# Substitutions in a nanobody against a DUF91 domain-containing protein

The target was a DUF91 domain-containing protein from a marine sediment metagenome. Its binding site combined a strand near the C-terminus with neighbouring helices and loops. The binder was a 122-residue nanobody, numbered here sequentially along its chain, with binding loops called CDR1, CDR2 and CDR3.

Target sequence: MPQEFTHLLPLERPIWARYLAATTEEFLSLVYDLHLGEGAPVDPALSTGTQAIIAAVSRKRVDVIGETASSIIIFEVKPRAGMGAMGQLLNYRALYLRERRPTKPLRMMVVCERVEPDVTRTYGQYGIEIALV

Starting nanobody: QVQLQESGGGLVQAGGSLRLSCAKSGRFSRFHKVGWFRQAPGKEREFVAAINTVVESTNYADSVKGRFTILRDKGMNTAYLQMNSLEPEDTAVYYCAADVIIIGPEYSFAFWGQGTQVTVSS

Folding the sequences together gives this model.
Amino acid sequence: MPQEFTHLLPLERPIWARYLAATTEEFLSLVYDLHLGEGAPVDPALSTGTQAIIAAVSRKRVDVIGETASSIIIFEVKPRAGMGAMGQLLNYRALYLRERRPTKPLRMMVVCERVEPDVTRTYGQYGIEIALV
Amino acid sequence: QVQLQESGGGLVQAGGSLRLSCAKSGRFSRFHKVGWFRQAPGKEREFVAAINTVVESTNYADSVKGRFTILRDKGMNTAYLQMNSLEPEDTAVYYCAADVIIIGPEYSFAFWGQGTQVTVSS
Repeated sequence: MPQEFTHLLPLERPIWARYLAATTEEFLSLVYDLHLGEGAPVDPALSTGTQAIIAAVSRKRVDVIGETASSIIIFEVKPRAGMGAMGQLLNYRALYLRERRPTKPLRMMVVCERVEPDVTRTYGQYGIEIALV
Repeated sequence: QVQLQESGGGLVQAGGSLRLSCAKSGRFSRFHKVGWFRQAPGKEREFVAAINTVVESTNYADSVKGRFTILRDKGMNTAYLQMNSLEPEDTAVYYCAADVIIIGPEYSFAFWGQGTQVTVSS
């Protein structure tokens, strides 16, 4: 069973579907729910199985990673693009660079159906693309 | 899939006016970023006008400033190019372009119409 949309929230799934129908990017791969980073600090007094579960569920989770011939795109899918998605994308970029050391340029994009007031300039300054679908 | 369809082209005498329309079909929700381009015979396609309503920007090529106006119908998914004071040098095929990426590379558009001919006679 493909997991492409099962990791997105119910409100995010139709947004991502609209983006896929509207993009001209030619994806070589799409990876959903990529976990990055070490996760939350874990109480060492817990069993090793419990520690592993807590670490796994608390690691940062990237909505979508798309690879094209020329780039890798970190996607965040939100009904509304705001400061939260910006912070998530910047953090995901830093973690991805550290853990994966890609040779292609790394891009960041929020896919959304609305944009909060007064954030678009800042998105542009940080090099984060916005797809409004 | 998204498709763009231009209309409103034709033959007009110098000094006249035309309004081009660009309608989209498919699942785009709105025309947030739209551009108009043109290509005269033997020349490269050139920028004419663009609007991005999310960042509230409107841009025109110097050759058309003051004569052309890009418009969007708020109640419909249609964009327009109002062309006034037309000159023979405006003769070209005019293309509408659009994209869902509203913050990203400037004047980069993913979707293009097939074009509509505008001919301005002297």

All structures and changes in binding described here were computed, and none was measured. Each mutant was compared with the parent sequence, meaning the best design up to that point.

In the starting model, the binder's Val100, Ile102 and Ile103, all in CDR3, formed backbone hydrogen bonds with the target strand at Leu132 and Ile130. CDR1 added contacts with target Ala22 and Leu132.

## I102L and P105S

Grafting I102L and P105S onto the starting sequence greatly loosened its predicted grip, and both were discarded. Binder Ile102 had hydrogen-bonded to the target's Ile130 backbone and rested against Ile130 and Leu132, while Pro105 only grazed target Glu129. The mutant could not be placed reliably. Leucine lacks the β-branch that favours an extended strand, and serine is more flexible than proline, so either could have unsettled CDR3.

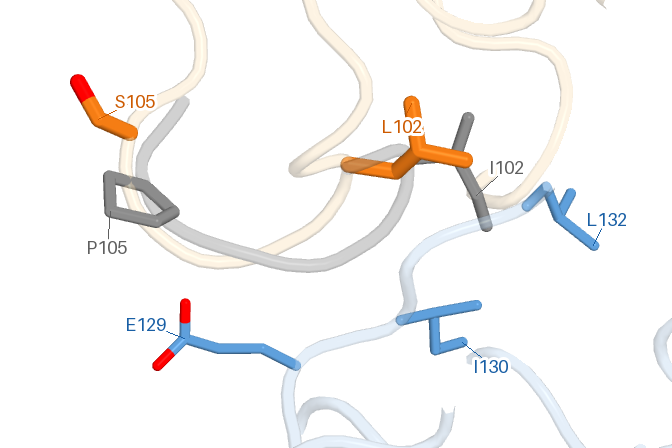
I102L and P105S are shown with target Glu129, Ile130 and Leu132, with old side chains gray, new ones orange and target residues blue. The close-ups each come from a single predicted structure, whose polar contacts are dashed; the description keeps to bonds found in a majority of the models.

## R27K and I103E

Predicted affinity after R27K and I103E stood far below that of the parent sequence, which was retained. Binder Arg27 had made no steady contact, whereas Ile103 had lain against target Thr120 and Ile130. No dependable bound structure emerged. Glutamate was the likelier culprit, since burying a charge against nonpolar groups is costly.

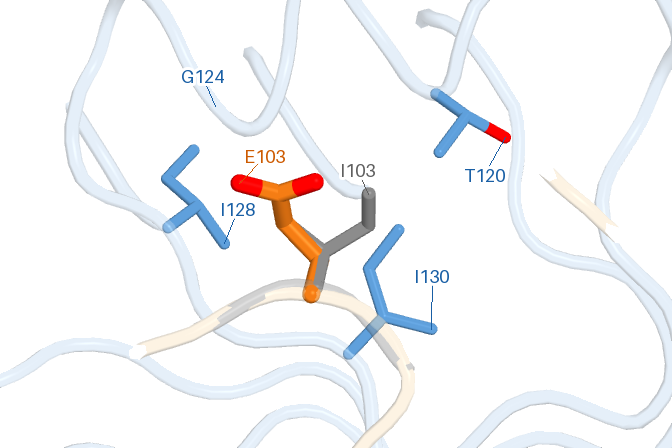
I103E is shown with target Thr120, Gly124, Ile128 and Ile130.

## S29K and I103V

With S29K and I103V, the binder outperformed the parent sequence in predicted binding, and both were carried forward. Neither serine nor lysine at binder position 29 held a steady contact. Val103 preserved isoleucine's contacts and added target Tyr123, while binder Ile101 gained target Met109 and Ala131. The shorter, still β-branched valine may have let CDR3 settle closer, although it was not tested alone.

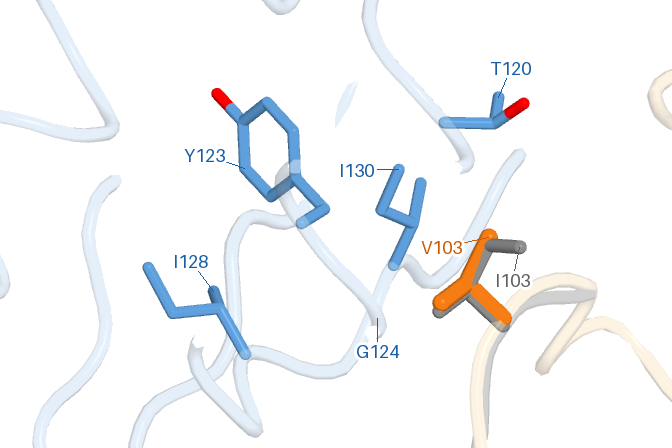
I103V is shown with target Thr120, Tyr123, Gly124, Ile128 and Ile130.

## F28Q, V100L and P105Y

The mutant carrying F28Q, V100L and P105Y underperformed the parent sequence in predicted binding and was dropped. Binder Phe28 had covered target Arg18, Ala22 and Val133, but glutamine merely brushed Val133. Leu100 reproduced valine's contacts, and Tyr105 leaned on target Glu129. Elsewhere, binder Ile101 lost target Ala131, and Phe111 moved from target Ala22 to Thr24. The lost nonpolar packing plausibly outweighed what tyrosine added.

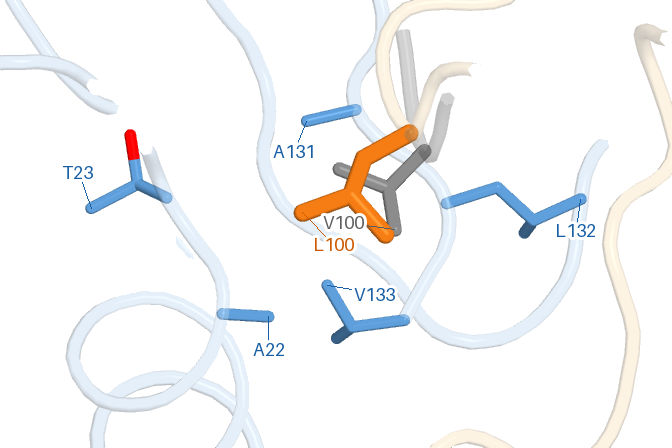
V100L is shown with target Ala22, Thr23, Ala131, Leu132 and Val133.

## F28M and V103F

With F28M and V103F, predicted binding went down sharply, so the parent sequence stayed. The model found no convincing arrangement to replace the contacts of binder Phe28 and Val103. A phenyl ring may have been too bulky for valine's space among target Thr120, Tyr123 and Ile130, though methionine at 28 could have contributed.

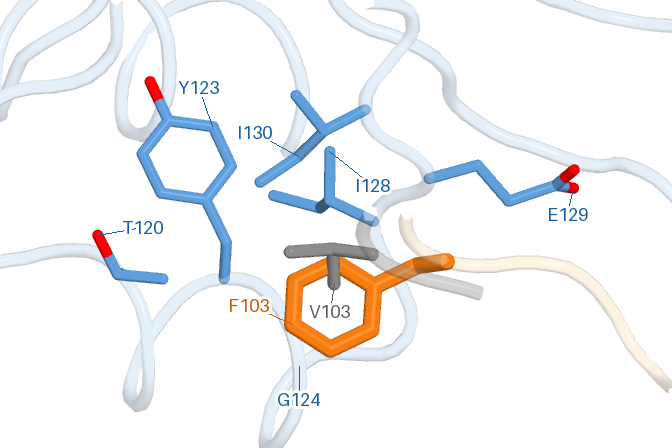
V103F is shown with target Thr120, Tyr123, Gly124, Ile128, Glu129 and Ile130.

## V55N and A110T

Grafting V55N and A110T onto the parent sequence greatly weakened its modelled hold, and neither was kept. Binder Val55, in CDR2, had touched target Thr120, and Ala110 had touched target Thr24. The mutant's placement was uncertain. Polar asparagine may have suited the first contact poorly, or threonine may have crowded the second.

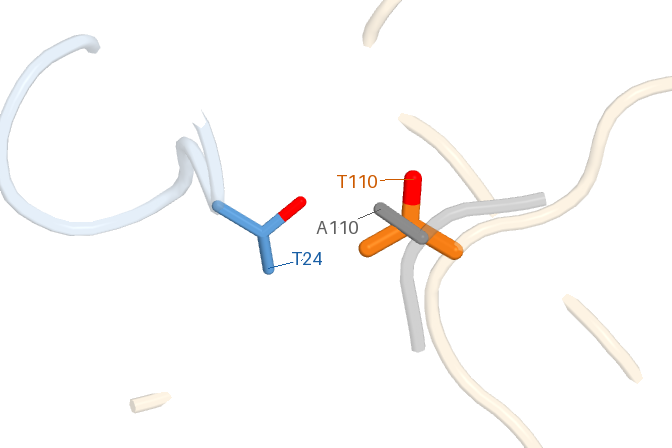
A110T is shown with target Thr24.

## K29I and V100F

Predicted affinity after K29I and V100F stood above that of the parent sequence, and this mutant replaced it. Binder Ile29 reached target Ala22 and Val133, where lysine had made no lasting contact. Phe100 kept valine's contacts with those residues and its backbone bond to Leu132, then extended to target Tyr19, Thr23 and Ala131. Binder Phe28 and Phe111 both left Ala22, the latter for target Thr24. Together, the new side chains appeared to fill the space between helix and strand more completely.

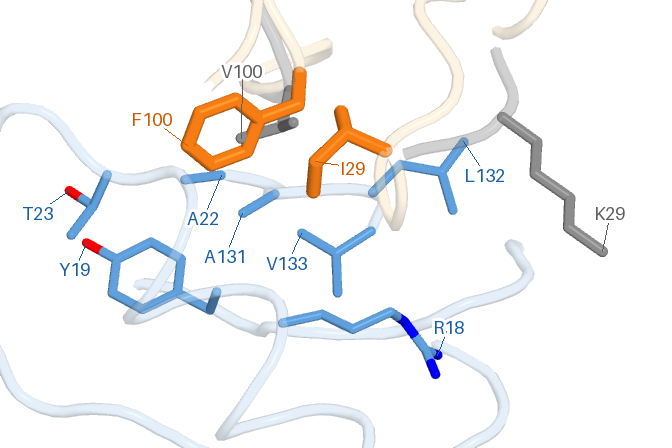
V100F and K29I are shown with target Arg18, Tyr19, Ala22, Thr23, Ala131, Leu132 and Val133.

## I29Y, I102K and F111I

With I29Y, I102K and F111I, the binder was predicted to do far worse than the parent sequence and was set aside. No trustworthy complex was obtained. Tyrosine may have crowded target Ala22 and Val133, lysine brought charge to a position facing target Ile130 and Leu132, and isoleucine removed the ring beside target Thr24. Their effects could not be separated.

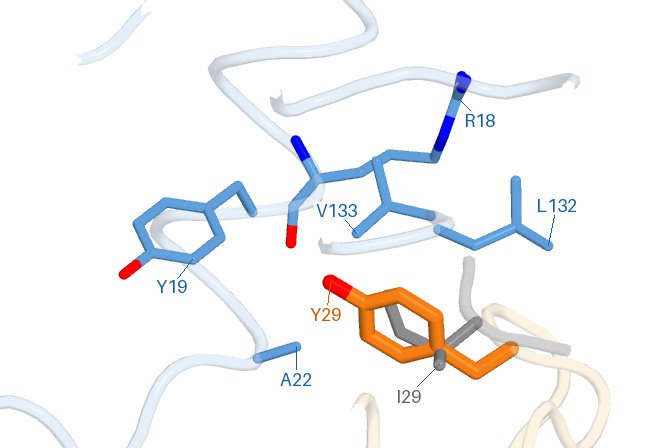
I29Y, laid onto the earlier design's pose, is shown with target Arg18, Tyr19, Ala22, Leu132 and Val133.

## F28N, I102V and A110S

The mutant carrying F28N, I102V and A110S surpassed the parent sequence in predicted binding, and all three were adopted. Binder Asn28 gave up phenylalanine's remaining contact, with target Arg18. Val102 retained isoleucine's backbone bond and its packing against target Ile130 and Leu132, and Ser110, like alanine, only skimmed target Thr24. These contacts did not explain the gain.

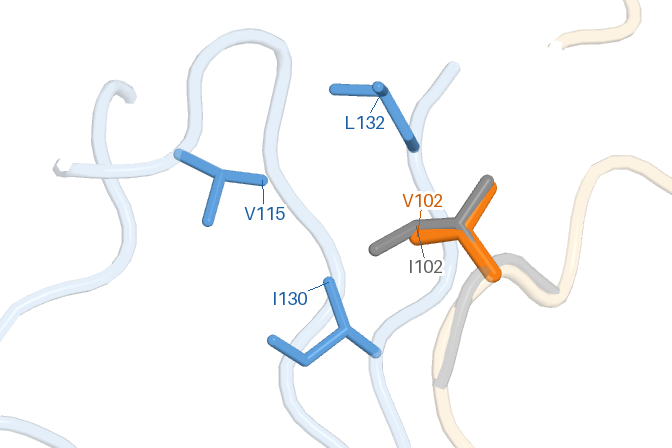
I102V is shown with target Val115, Ile130 and Leu132.

## H32Y and S108K

With H32Y and S108K, predicted binding stayed about the same, and the parent sequence was kept. Binder Tyr32 rested on target Leu132 as histidine had, suggesting that either ring served. Neither serine nor lysine at binder position 108 engaged the target steadily.

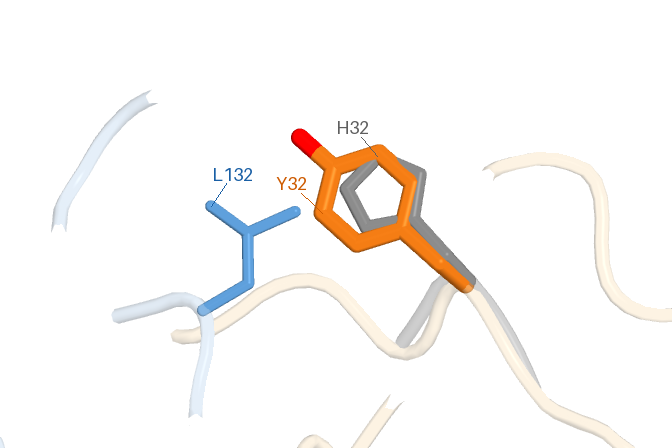
H32Y is shown with target Leu132.

## V55N and F100P

Grafting V55N and F100P onto the parent sequence severely loosened its predicted grip, and both were rejected. The mutant had no well-defined binding position. Proline lacks both the ring that had reached target Tyr19 and the backbone NH used in strand pairing, so it probably disrupted the interface near Leu132. Asparagine again replaced the valine touching target Thr120 and may have shared the blame.

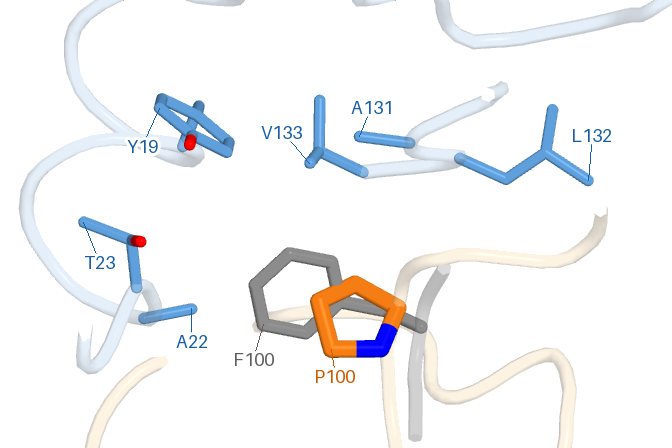
F100P is shown with target Tyr19, Ala22, Thr23, Ala131, Leu132 and Val133.

## H32Y, S108K and F111Y

Predicted affinity after H32Y, S108K and F111Y stood about level with that of the parent sequence, which remained in place. Binder Tyr32 again met target Leu132. Tyr111 exchanged phenylalanine's packing against target Thr24 for a hydrogen bond to the target's Ala22 backbone, while Lys108 approached the like-charged target Arg107. Repulsion may have offset the new bond, but adding F111Y to the earlier pair brought no clear benefit.

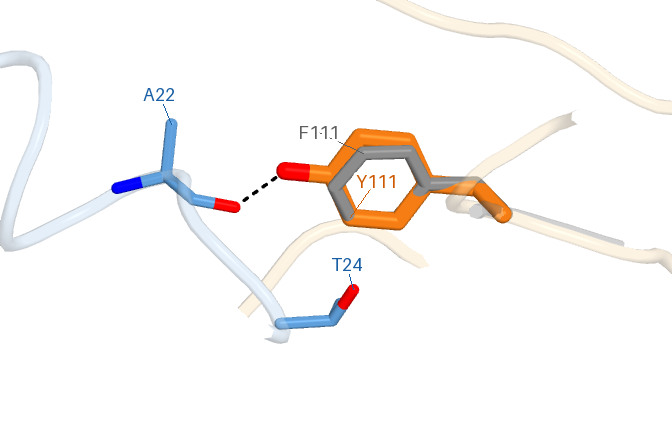
F111Y is shown with target Ala22 and Thr24.

## V55A and F100W

With V55A and F100W, the binder fell far short of the parent sequence in predicted binding and was discarded. Binder Ala55 scarcely reached valine's former partner, target Thr120. Trp100 kept the backbone bond to Leu132 but lost target Tyr19 and Ala131, and binder Phe111 came away from target Thr24. The larger indole perhaps could not seat as deeply as a phenyl ring.

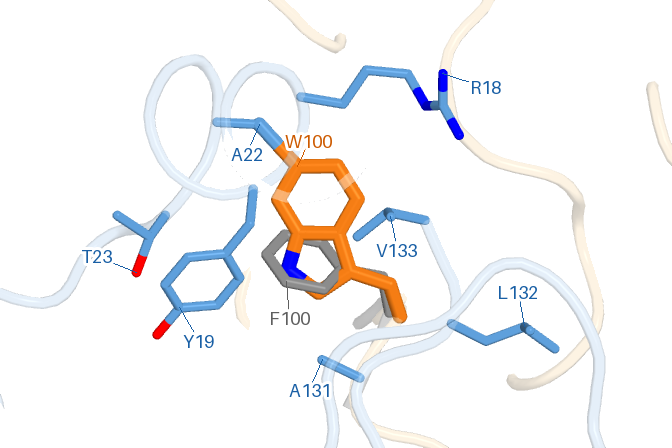
F100W is shown with target Arg18, Tyr19, Ala22, Thr23, Ala131, Leu132 and Val133.

## I101L and F111M

The mutant carrying I101L and F111M was predicted to bind far more weakly than the parent sequence and was dropped. Binder Leu101 still touched target Met109 and Ala131, but Met111 lost phenylalanine's contact with target Thr24. Farther away, binder Val55 lost target Thr120 and Val103 lost target Tyr123, suggesting that the binder had shifted.

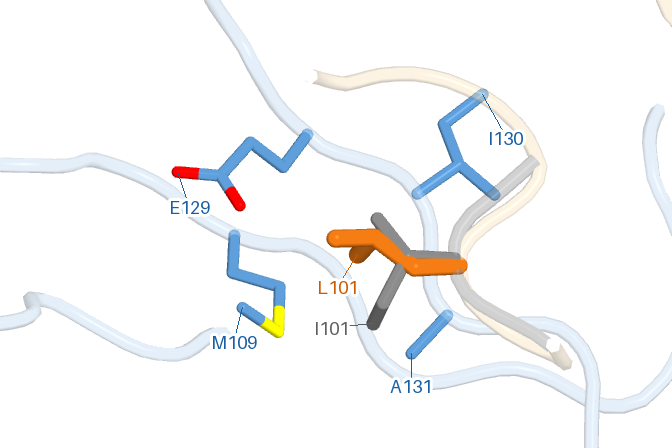
I101L is shown with target Met109, Glu129, Ile130 and Ala131.

## R27H, I101L and F111Q

With R27H, I101L and F111Q, predicted binding went down steeply, and the parent sequence stood. Binder His27 lost the contact that arginine had by then formed with target Ala21, and Gln111 left target Thr24 and only grazed Ala22. Leu101 kept isoleucine's partners, yet the same distant contacts with target Thr120 and Tyr123 disappeared. Both Leu101 mutants also lacked a ring at 111, so either change could have been responsible.

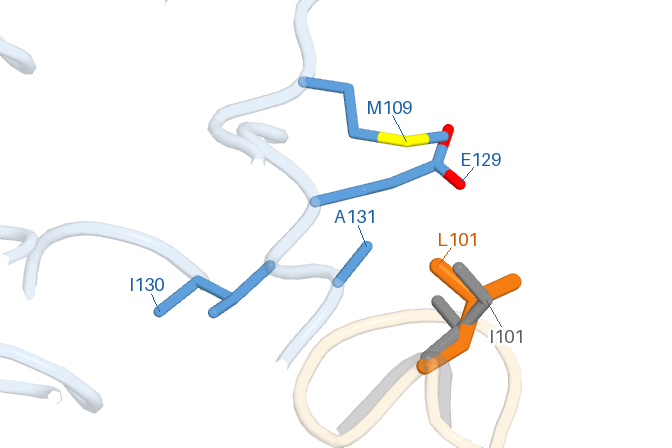
I101L is shown with target Met109, Glu129, Ile130 and Ala131.

## F31L, H32Y and F111Y

Grafting F31L, H32Y and F111Y onto the parent sequence improved its predicted grip, and all three were kept. Binder position 31 made no steady contact before or after, and Tyr32 remained against target Leu132. Tyr111 now hydrogen-bonded to the target's Ala22 backbone while retaining Thr24, although binder Val54 lost target Val115. Both tyrosines had appeared earlier without a gain, so the difference presumably came from adding Leu31, omitting Lys108, or both.

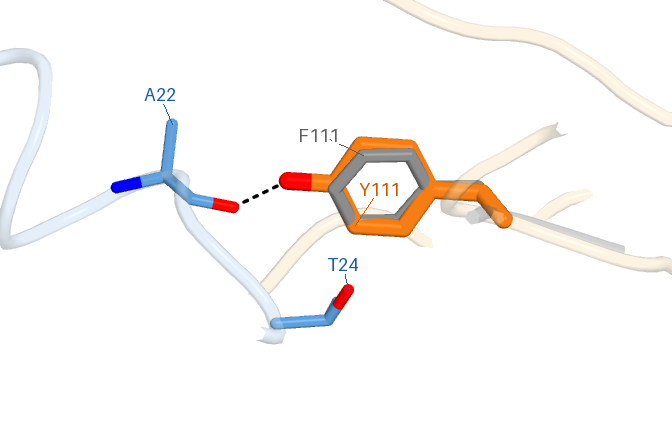
F111Y is shown with target Ala22 and Thr24.

## The resulting design

That last mutant was the best overall, with a confidently modelled interface and predicted binding far above the starting nanobody's. It carried F28N, S29I, F31L, H32Y, V100F, I102V, I103V, A110S and F111Y.

Final nanobody: QVQLQESGGGLVQAGGSLRLSCAKSGRNIRLYKVGWFRQAPGKEREFVAAINTVVESTNYADSVKGRFTILRDKGMNTAYLQMNSLEPEDTAVYYCAADFIVVGPEYSFSYWGQGTQVTVSS

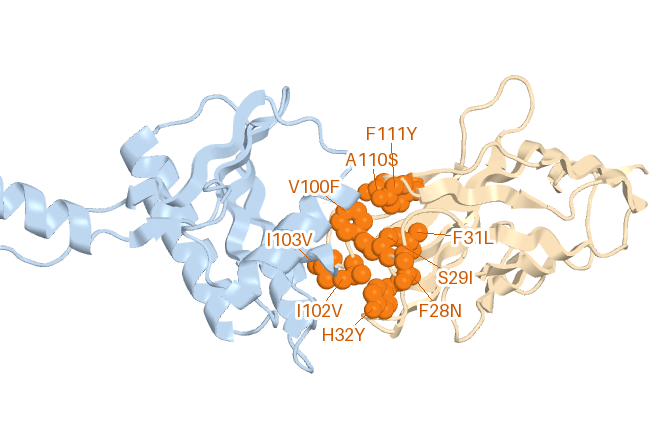
The whole final complex is shown with the target pale blue, the binder pale orange and side chains that differ from the start as orange spheres.

## What this target wants from a binder

The predictions favoured a nonpolar CDR3 segment, binder positions 100 to 103, paired by backbone hydrogen bonds with target Ile130 and Leu132. Phenylalanine suited position 100, reaching from the strand to target Tyr19 and Ala22. Compact β-branched residues suited the rest: Ile101 against target Ala131, Val102 against Ile130 and Leu132, and Val103 among Thr120, Tyr123 and Ile130.

Around this core, the favoured binder placed Ile29 on target Val133, a ring at 32 on Leu132, Val55 on Thr120, and an aromatic residue at 111 beside Thr24, where tyrosine could also bond to the Ala22 backbone.

The predictions disfavoured mutants with proline or tryptophan at 100, leucine at 101 or 102, charge at 102 or 103, a bulky ring at 103, asparagine or alanine at 55, or no ring at 111. Because substitutions always came in groups, these preferences remained inferences.